# Side-chain changes in a minibinder for ribosomal protein uS3

The starting design was a 64-residue minibinder with two helices, both lying against the archaeal small ribosomal subunit protein uS3. All structures and binding effects described here were computed, and none were measured.

Target sequence: MVLIKRYFIKKAMVQTQIDEYLAKRFYRAGYAGVQIIQFPLGTRVIIYAERPAMIIGRRGETIRQLAAIFEHEFGLSNPQITVRRVENPDLNARVVASRIAVLLERGAYYRRVANVMARRVLNAGAIGVQIVISGKLRTERARYEKVRRGKVYTTGHQVEYMVDRAVMHVTLKPGVLGIEVMIVKPAKPSDYVRIKQPEEVKEFIEQVRSELEKARAAEAAAAVAQQGEVVGEAPNTPLEEQGQKQG

Starting design: NALIEEGIEAFQEYERAFMKYFDRIERMMKRASGRERRRLRREYNRVADKFTELYDLGERLLGQ

This is the structural model for those sequences.
Amino acid sequence: MVLIKRYFIKKAMVQTQIDEYLAKRFYRAGYAGVQIIQFPLGTRVIIYAERPAMIIGRRGETIRQLAAIFEHEFGLSNPQITVRRVENPDLNARVVASRIAVLLERGAYYRRVANVMARRVLNAGAIGVQIVISGKLRTERARYEKVRRGKVYTTGHQVEYMVDRAVMHVTLKPGVLGIEVMIVKPAKPSDYVRIKQPEEVKEFIEQVRSELEKARAAEAAAAVAQQGEVVGEAPNTPLEEQGQKQG
Amino acid sequence: NALIEEGIEAFQEYERAFMKYFDRIERMMKRASGRERRRLRREYNRVADKFTELYDLGERLLGQ
Repeated sequence: MVLIKRYFIKKAMVQTQIDEYLAKRFYRAGYAGVQIIQFPLGTRVIIYAERPAMIIGRRGETIRQLAAIFEHEFGLSNPQITVRRVENPDLNARVVASRIAVLLERGAYYRRVANVMARRVLNAGAIGVQIVISGKLRTERARYEKVRRGKVYTTGHQVEYMVDRAVMHVTLKPGVLGIEVMIVKPAKPSDYVRIKQPEEVKEFIEQVRSELEKARAAEAAAAVAQQGEVVGEAPNTPLEEQGQKQG
Repeated sequence: NALIEEGIEAFQEYERAFMKYFDRIERMMKRASGRERRRLRREYNRVADKFTELYDLGERLLGQ
């Protein structure tokens, strides 16, 4: 039984809709992604971005507006939003694509932008990078510019590499441009399924079992705290009311 | 393999206990007000952060 896999699949539909909305609205903030977790009391929304302050807004104005939108337009119950800074923005395909889009909007030359960004991605530790900018770049005729640096693998046999890909469209005066960024990175040990890193899975199981016992203890303690009233043989039940056996 | 299935089973047990605890916190918050409700919400958020951390780790280690 693969309950975690089913659980992730159902959640991905809601997350995809919100992810598309955030990517379109906050690409200037370096929006990198969103995680949504639904709990009984509400929904936790974690937004990752290069510039969190642009998503939070002055005095939290923007983030309060987002909470209302998530509730009313996307149907999240009681959304609570947290914005976190992305760790390696130069290794995040969406962040790089957004940066290219901003530079193109400011009139930067597309070939230079692509080459500069590709160099930055490699300097940050990527194995390879490919950037494609397409559309009506300098003429009425559709063109594209491709920059490829390092090793860019597309086969499914390469489990030792992680490919991060993002596609973005930006509207300029000549028309709409497409920006595609593909970054090939070394797979982290946690990205392997099992064979090379069985110790990580064992460590995960230990953590999960430790947290399981904490959750059971906390629930049991909370249950006792709520029961203090029905004790027919405890007459000096102290600060709580004394209950009878009717309880 | 067997190790992956053990991890899935362990996380499923944790998820069930976690949901039971949060169901209880919800009932307590309905009865609480003011400072007590805020304290319960902080506890909820603190435990939710840990669940999120393990959920993400489980997705990477046990998912596709």

One side of the binder followed a long target helix. Binder Leu3, Tyr14, Leu54 and Leu61 covered a nonpolar strip that included target Val201, Phe204, Val208 and Leu212, while binder Glu6 and Arg24 formed salt bridges with target Arg209 and Glu219, respectively.

The other side faced the target's strands and an adjoining loop. Binder Phe18, Ala48 and Phe51 gathered around target Phe39, and several residues of the binder's first helix met Pro40 and Leu41 in that loop. Binder Phe11 and Tyr55 reached a helix near the target's N-terminus.

Each variant below was made from the best design so far, called the baseline, and compared with it.

## Asp23Arg

Asp23Arg, in the binder's first helix, was predicted to be beneficial. The position lay at the edge of the interface, where the aspartate had only grazed target Pro40 and the arginine only grazed target Leu41. Elsewhere, binder Phe22 lost contact with target Pro40, and binder Tyr44 with target Leu41.

These contacts did not explain the gain. Replacing a short, negative side chain with a long, positive one may have suited the local electrostatics, although no new salt bridge appeared. The variant became the baseline.

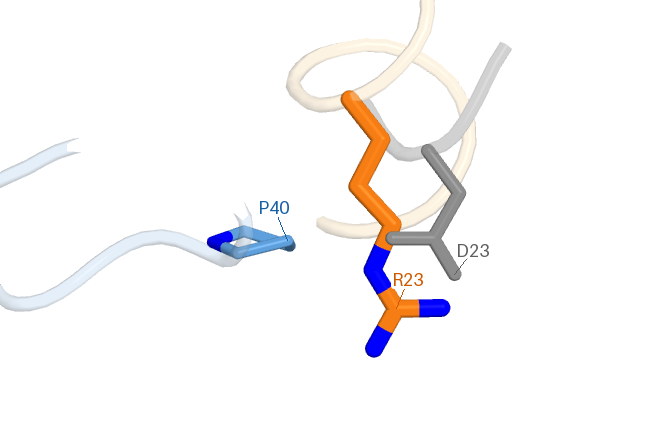
Asp23Arg beside target Pro40, with the old side chain in gray, the new one in orange and the target in blue. Throughout, dashed lines are the polar contacts of just the one model drawn; some don't hold up in repeat predictions, and the text doesn't count them.

## Glu26Trp

Predicted binding was essentially unchanged by Glu26Trp, about a turn further along the first helix. In the baseline, the glutamate had no consistent partner on the target, whereas the tryptophan rested against target Leu41. Binder Arg60 also gained a hydrogen bond to the backbone of target Ser190, and binder Phe11 lost contact with target Val208.

An aromatic ring is a reasonable partner for leucine, but an added contact need not improve the interface as a whole. Glu26 stayed in the baseline.

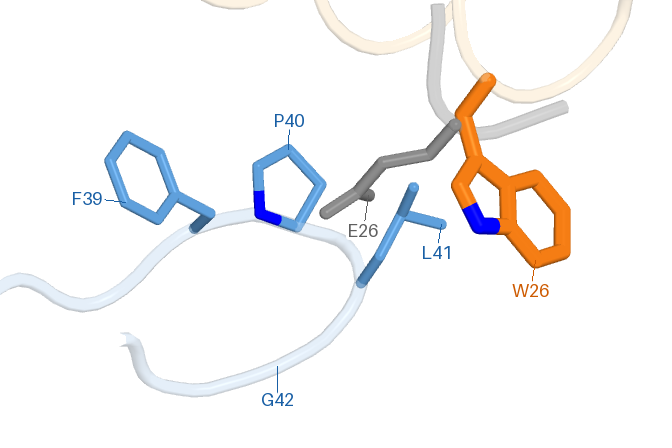
Glu26Trp with target Phe39, Pro40, Leu41 and Gly42.

## Ile4Val

Ile4Val, near the binder's N-terminus, was predicted to be neutral. Neither side chain made a lasting contact with the target, so shortening this one by a carbon probably altered little that the target could sense. The change was not kept.

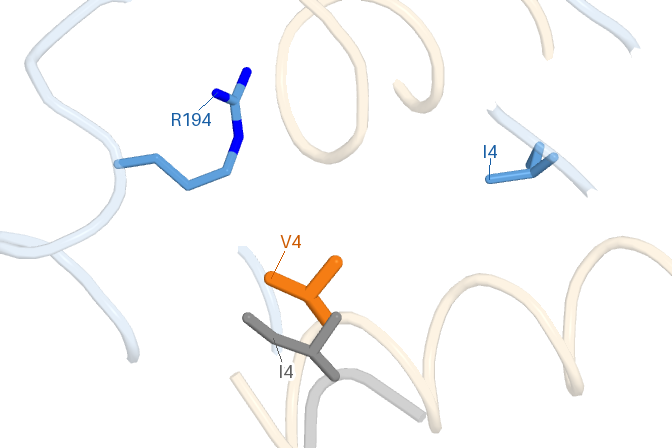
The binder's Ile4Val change, with the target's own Ile4 and Arg194.

## Gln12Glu+Tyr21Arg

With Gln12Glu+Tyr21Arg, both in the first helix, the modelled interaction was about as strong as before. Binder Gln12 had touched target Tyr7, and the glutamate touched target Ile4 instead. Binder Arg21 preserved the tyrosine's contacts with target Ala218 and Glu219 and added target Ala215, a reminder that arginine's long stem can cover surface much as a ring does.

Nearby, binder Arg24 lost its contact with target Ala223 and its hydrogen bond to target Gln226. Gains and losses may have cancelled, and neither change was carried forward.

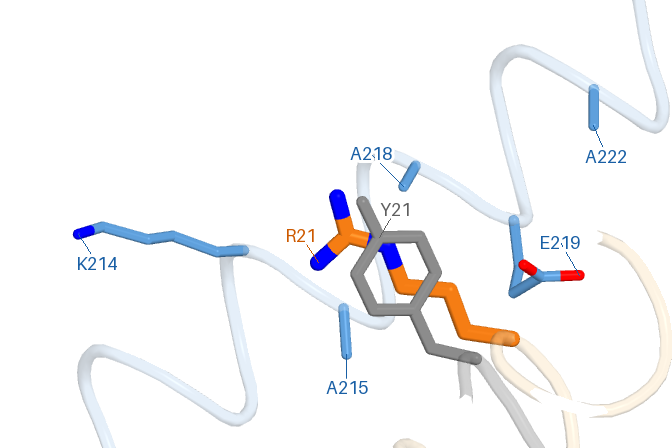
Tyr21Arg facing target Lys214, Ala215, Ala218, Glu219 and Ala222.

## Ile8Val+Phe22Leu

Another first-helix pair, Ile8Val+Phe22Leu, was expected neither to help nor to hurt. Binder Val8 met target Ile4 just as the isoleucine had. Binder Leu22 kept the phenylalanine's contact with target Phe39 and also reached target Pro40.

Both replacements were smaller but still hydrophobic, and they apparently did much the same jobs. The baseline stayed as it was.

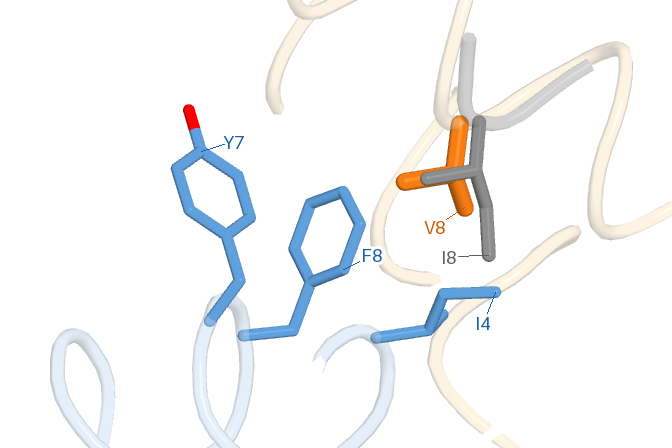
Ile8Val next to target Ile4, Tyr7 and Phe8.

## Arg24Tyr

Arg24Tyr, in the first helix, was predicted to be deleterious. The arginine had lain along target Glu219, Ala222 and Ala223, making a salt bridge with that glutamate and a hydrogen bond to target Gln226.

The variant could not be placed reliably on the target, so the tyrosine's contacts remained unknown. An uncharged ring cannot replace a salt bridge, which offered a plausible but unconfirmed reason for the decline. The binder kept Arg24.

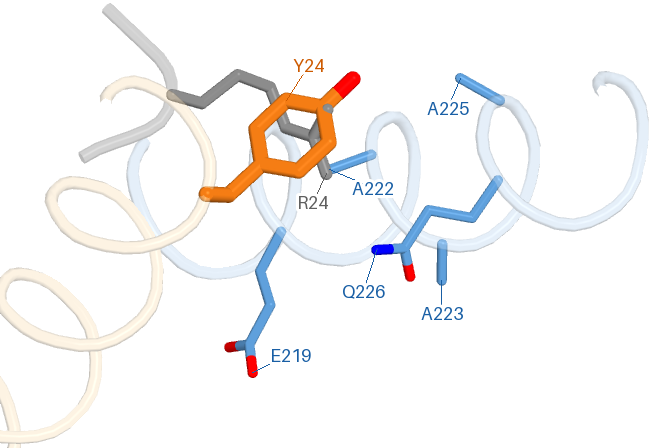
Arg24Tyr with target Glu219, Ala222, Ala223, Ala225 and Gln226.

## Phe22Leu+Asp56Ile

The modelled interaction got stronger with Phe22Leu+Asp56Ile, one change in each helix. In the second helix, binder Asp56 had made a hydrogen bond to target Gln35, and the isoleucine instead settled against Ile46 on a target strand. Binder Leu22 had no consistent contact here, whereas the phenylalanine had touched target Phe39. Binder Glu9 also gained contact with target Ile4, and binder Asp49 lost a salt bridge with target Arg84.

Covering a nonpolar strand residue with a nonpolar side chain made chemical sense, and Phe22Leu had earlier been part of a neutral pair. Still, neither change was tested alone, so the gain belonged to the combination. Both entered the baseline.

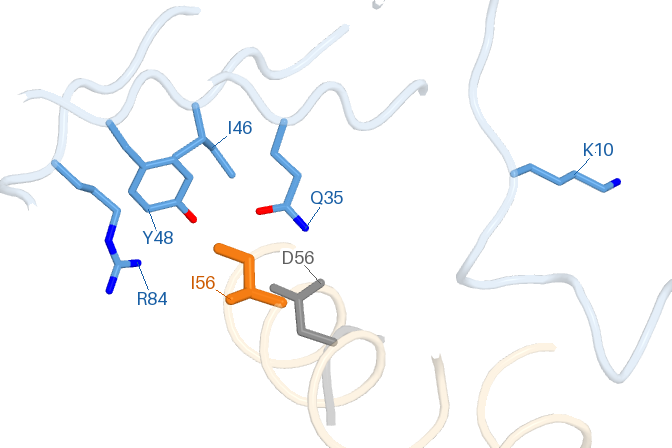
Asp56Ile among target Lys10, Gln35, Ile46, Tyr48 and Arg84.

## Glu26Ala

Glu26Ala, in the first helix, improved predicted binding. In this baseline the glutamate touched Leu41 in the target loop, and the alanine did too, so the contacts alone did not account for the difference.

Alanine favors helices and can sit beside a leucine without bringing a charge along. Tryptophan had also removed the charge, on an earlier baseline and with no predicted benefit, so small size or helix stability may have mattered as well. Ala26 was carried forward.

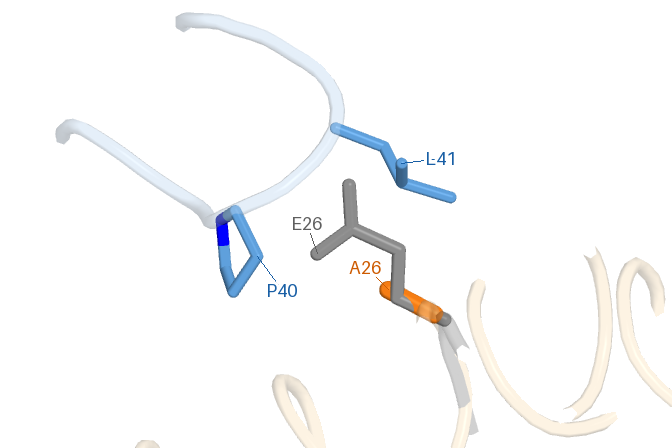
Glu26Ala beside target Pro40 and Leu41.

## Phe51Leu+Tyr55Ala

Phe51Leu+Tyr55Ala, in the second helix, was expected to hurt. Binder Phe51 had spanned target Ile37 and Phe39, but the leucine reached only the latter. Binder Tyr55 had lain against target Phe8 and Ile37, while the alanine offered just a backbone hydrogen bond to target Gln35.

The effects spread further. Binder Phe18 exchanged target Phe39 for target Ala215, binder Ile8 and Phe11 lost target Lys5 and Val208, respectively, and binder Thr52 gained a hydrogen bond to target Arg44. The new hydrogen bonds probably could not make up for the thinner hydrophobic cover, though the share of each change was unknown. Both aromatic residues stayed.

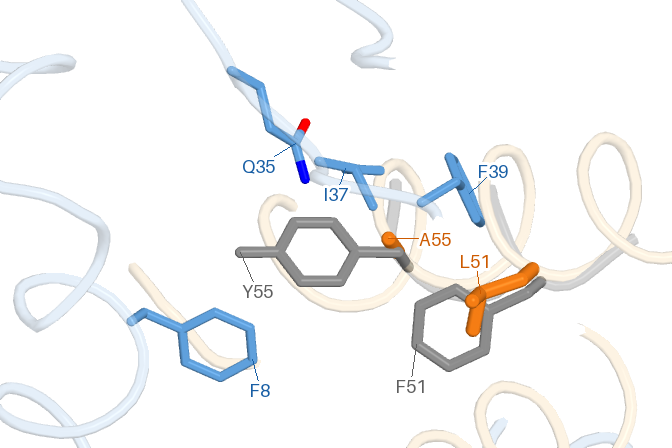
Phe51Leu+Tyr55Ala with target Phe8, Gln35, Ile37 and Phe39.

## Phe18Thr

Phe18Thr, midway along the first helix, was expected to help. The phenylalanine had rested against target Phe39, whereas the threonine only brushed target Ala215. Binder Leu62 also lost contact with target Val201.

Nothing in these contacts explained the improvement. One possibility was that the large ring had crowded an area where other binder residues already covered target Phe39. The variant became the baseline.

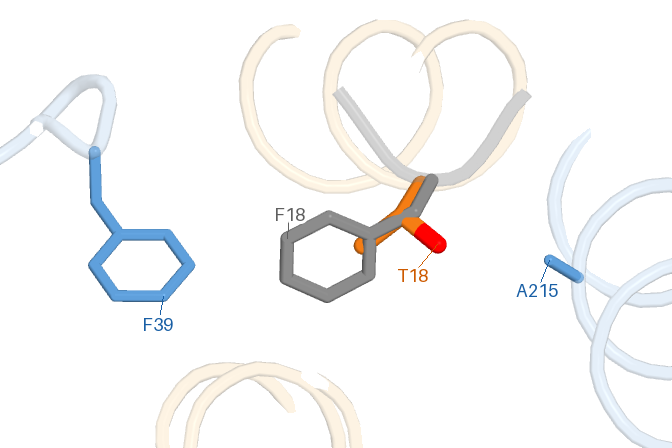
Phe18Thr with target Phe39 and Ala215.

## Ile56Val

Ile56Val, in the second helix, left predicted binding about the same. The isoleucine had sat against target Ile46 and Arg84, and the shorter valine made only glancing contact with those residues and with target Gln35 and Tyr48. The salt bridge between binder Arg60 and target Glu87 also disappeared.

This tolerance suggested that a snug fit was not essential here, at least between two branched, nonpolar side chains. The baseline retained Ile56.

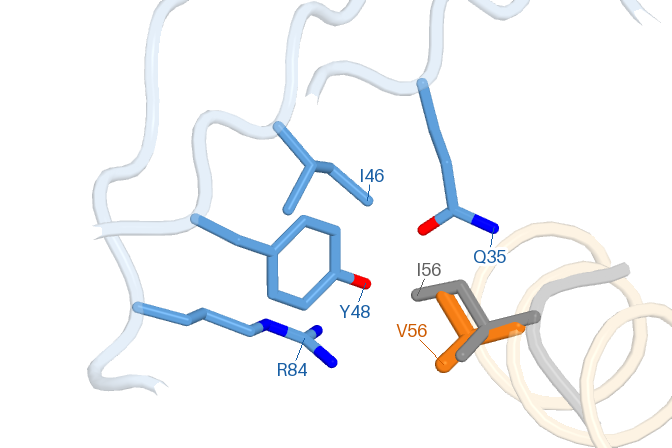
Ile56Val facing target Gln35, Ile46, Tyr48 and Arg84.

## Met28Gln

The prediction for Met28Gln, late in the first helix, was neutral. The methionine had leaned on target Gln226, while the glutamine only skimmed target Ala222 and Gln226. Binder Leu62 regained target Val201, and binder Arg60 lost its salt bridge with target Glu87.

At this edge of the interface, a polar side chain of similar length seemed to serve about equally well. The change was not adopted.

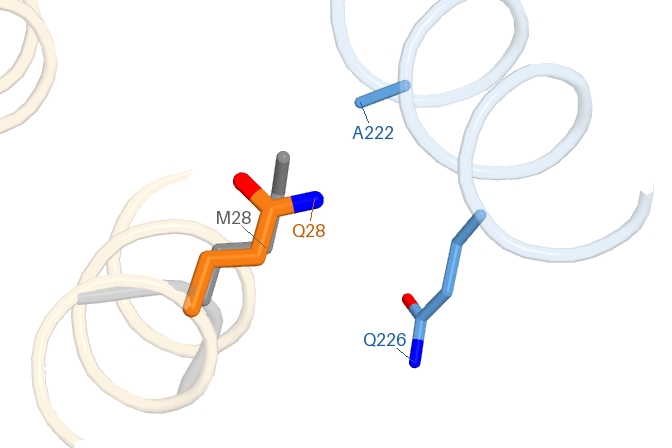
Met28Gln near target Ala222 and Gln226.

## Leu22Phe+Arg24Lys

The modelled interaction got weaker with Leu22Phe+Arg24Lys, both in the first helix. Binder Phe22 touched target Phe39 and Pro40, as the leucine did in this baseline. Binder Lys24 preserved the salt bridge with target Glu219 and the contacts with target Ala222 and Ala223, but lacked the hydrogen bond to target Gln226. Binder Met29 also lost target Leu41.

Lysine carries arginine's charge without its reach or its broad hydrogen-bonding tip. That difference may have mattered, which would fit the Arg24Tyr result, but the restored phenylalanine could also have contributed. Neither change was kept.

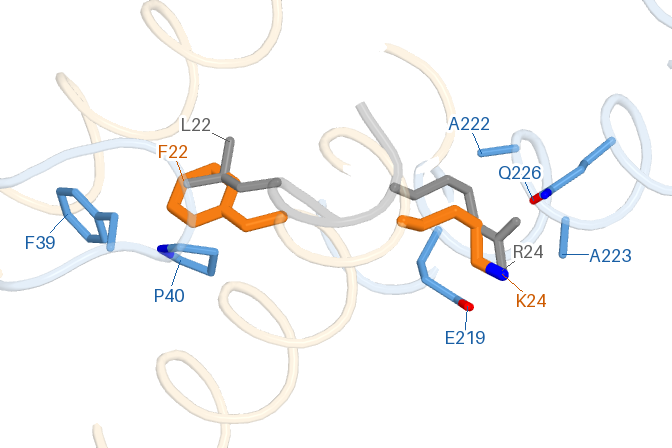
Leu22Phe+Arg24Lys with target Phe39, Pro40, Glu219, Ala222, Ala223 and Gln226.

## Gln12Asn

Gln12Asn, in the first helix, made no clear difference to predicted binding. The glutamine had touched target Tyr7, and the shorter asparagine found no regular partner. Also lost were binder Glu15's hydrogen bond to target Tyr7, binder Phe11's contact with target Val208 and binder Arg60's salt bridge with target Glu87.

That salt bridge had now vanished in several neutral variants, suggesting that it contributed little. Gln12 remained in the baseline.

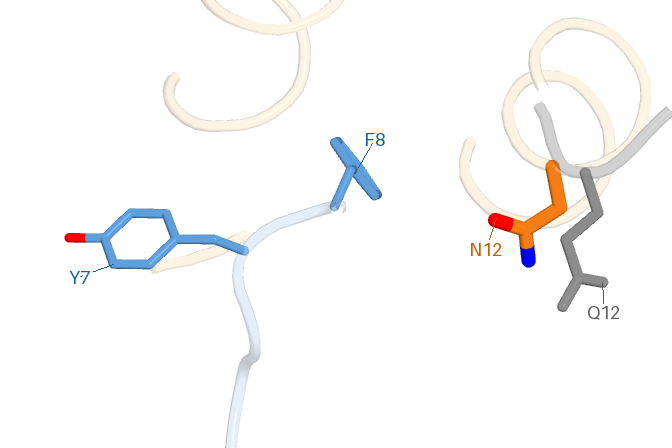
Gln12Asn beside target Tyr7 and Phe8.

## Glu5Asn

Glu5Asn, early in the first helix, was predicted to be neutral. The glutamate had made only marginal contact with target Ile4, and the asparagine made none that persisted. The charge probably mattered little this far out on the rim, and the baseline was left alone.

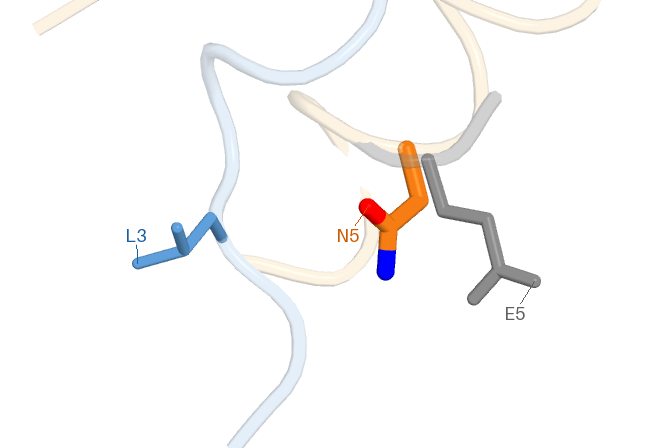
Glu5Asn with target Leu3.

## The final design: Phe18Thr+Phe22Leu+Asp23Arg+Glu26Ala+Asp56Ile

The best design overall was the baseline reached with Phe18Thr. Its predicted binding was greatly improved over the start, and its interface was modelled with confidence.

Final design: NALIEEGIEAFQEYERATMKYLRRIARMMKRASGRERRRLRREYNRVADKFTELYILGERLLGQ

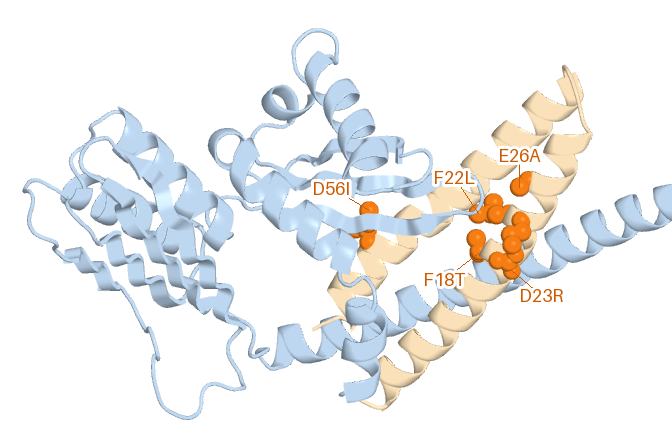
The whole final complex, with the target in pale blue, the binder in pale orange and the side chains of Phe18Thr+Phe22Leu+Asp23Arg+Glu26Ala+Asp56Ile as orange spheres.

## What this target wants from a binder

The predictions favored a broad hydrophobic interface with polar links around it. Binder Leu3, Phe11, Tyr14, Leu54, Leu57, Leu61 and Leu62 covered the long target helix around Phe204 and Val208, although none of these positions was varied. Further along that helix, the preferred residue at binder position 24 was arginine, which engaged both target Glu219 and Gln226.

Over the target's strands, the predictions favored keeping the aromatic pair of binder Phe51 and Tyr55, which covered target Ile37, Phe39 and nearby Phe8. Isoleucine or valine suited binder position 56, near target Ile46, though the gain with isoleucine came jointly with binder Leu22. Near target Phe39, Pro40 and Leu41, the favored binder residues were a small threonine at 18, arginine over aspartate at 23 and alanine at 26.

The predictions argued against replacing binder Arg24 or shrinking binder Phe51 and Tyr55 together. Extra bulk at binder position 26 brought no expected benefit, and the changes tried at binder positions 4, 5, 8, 12, 21 and 28, some only in pairs, made little difference.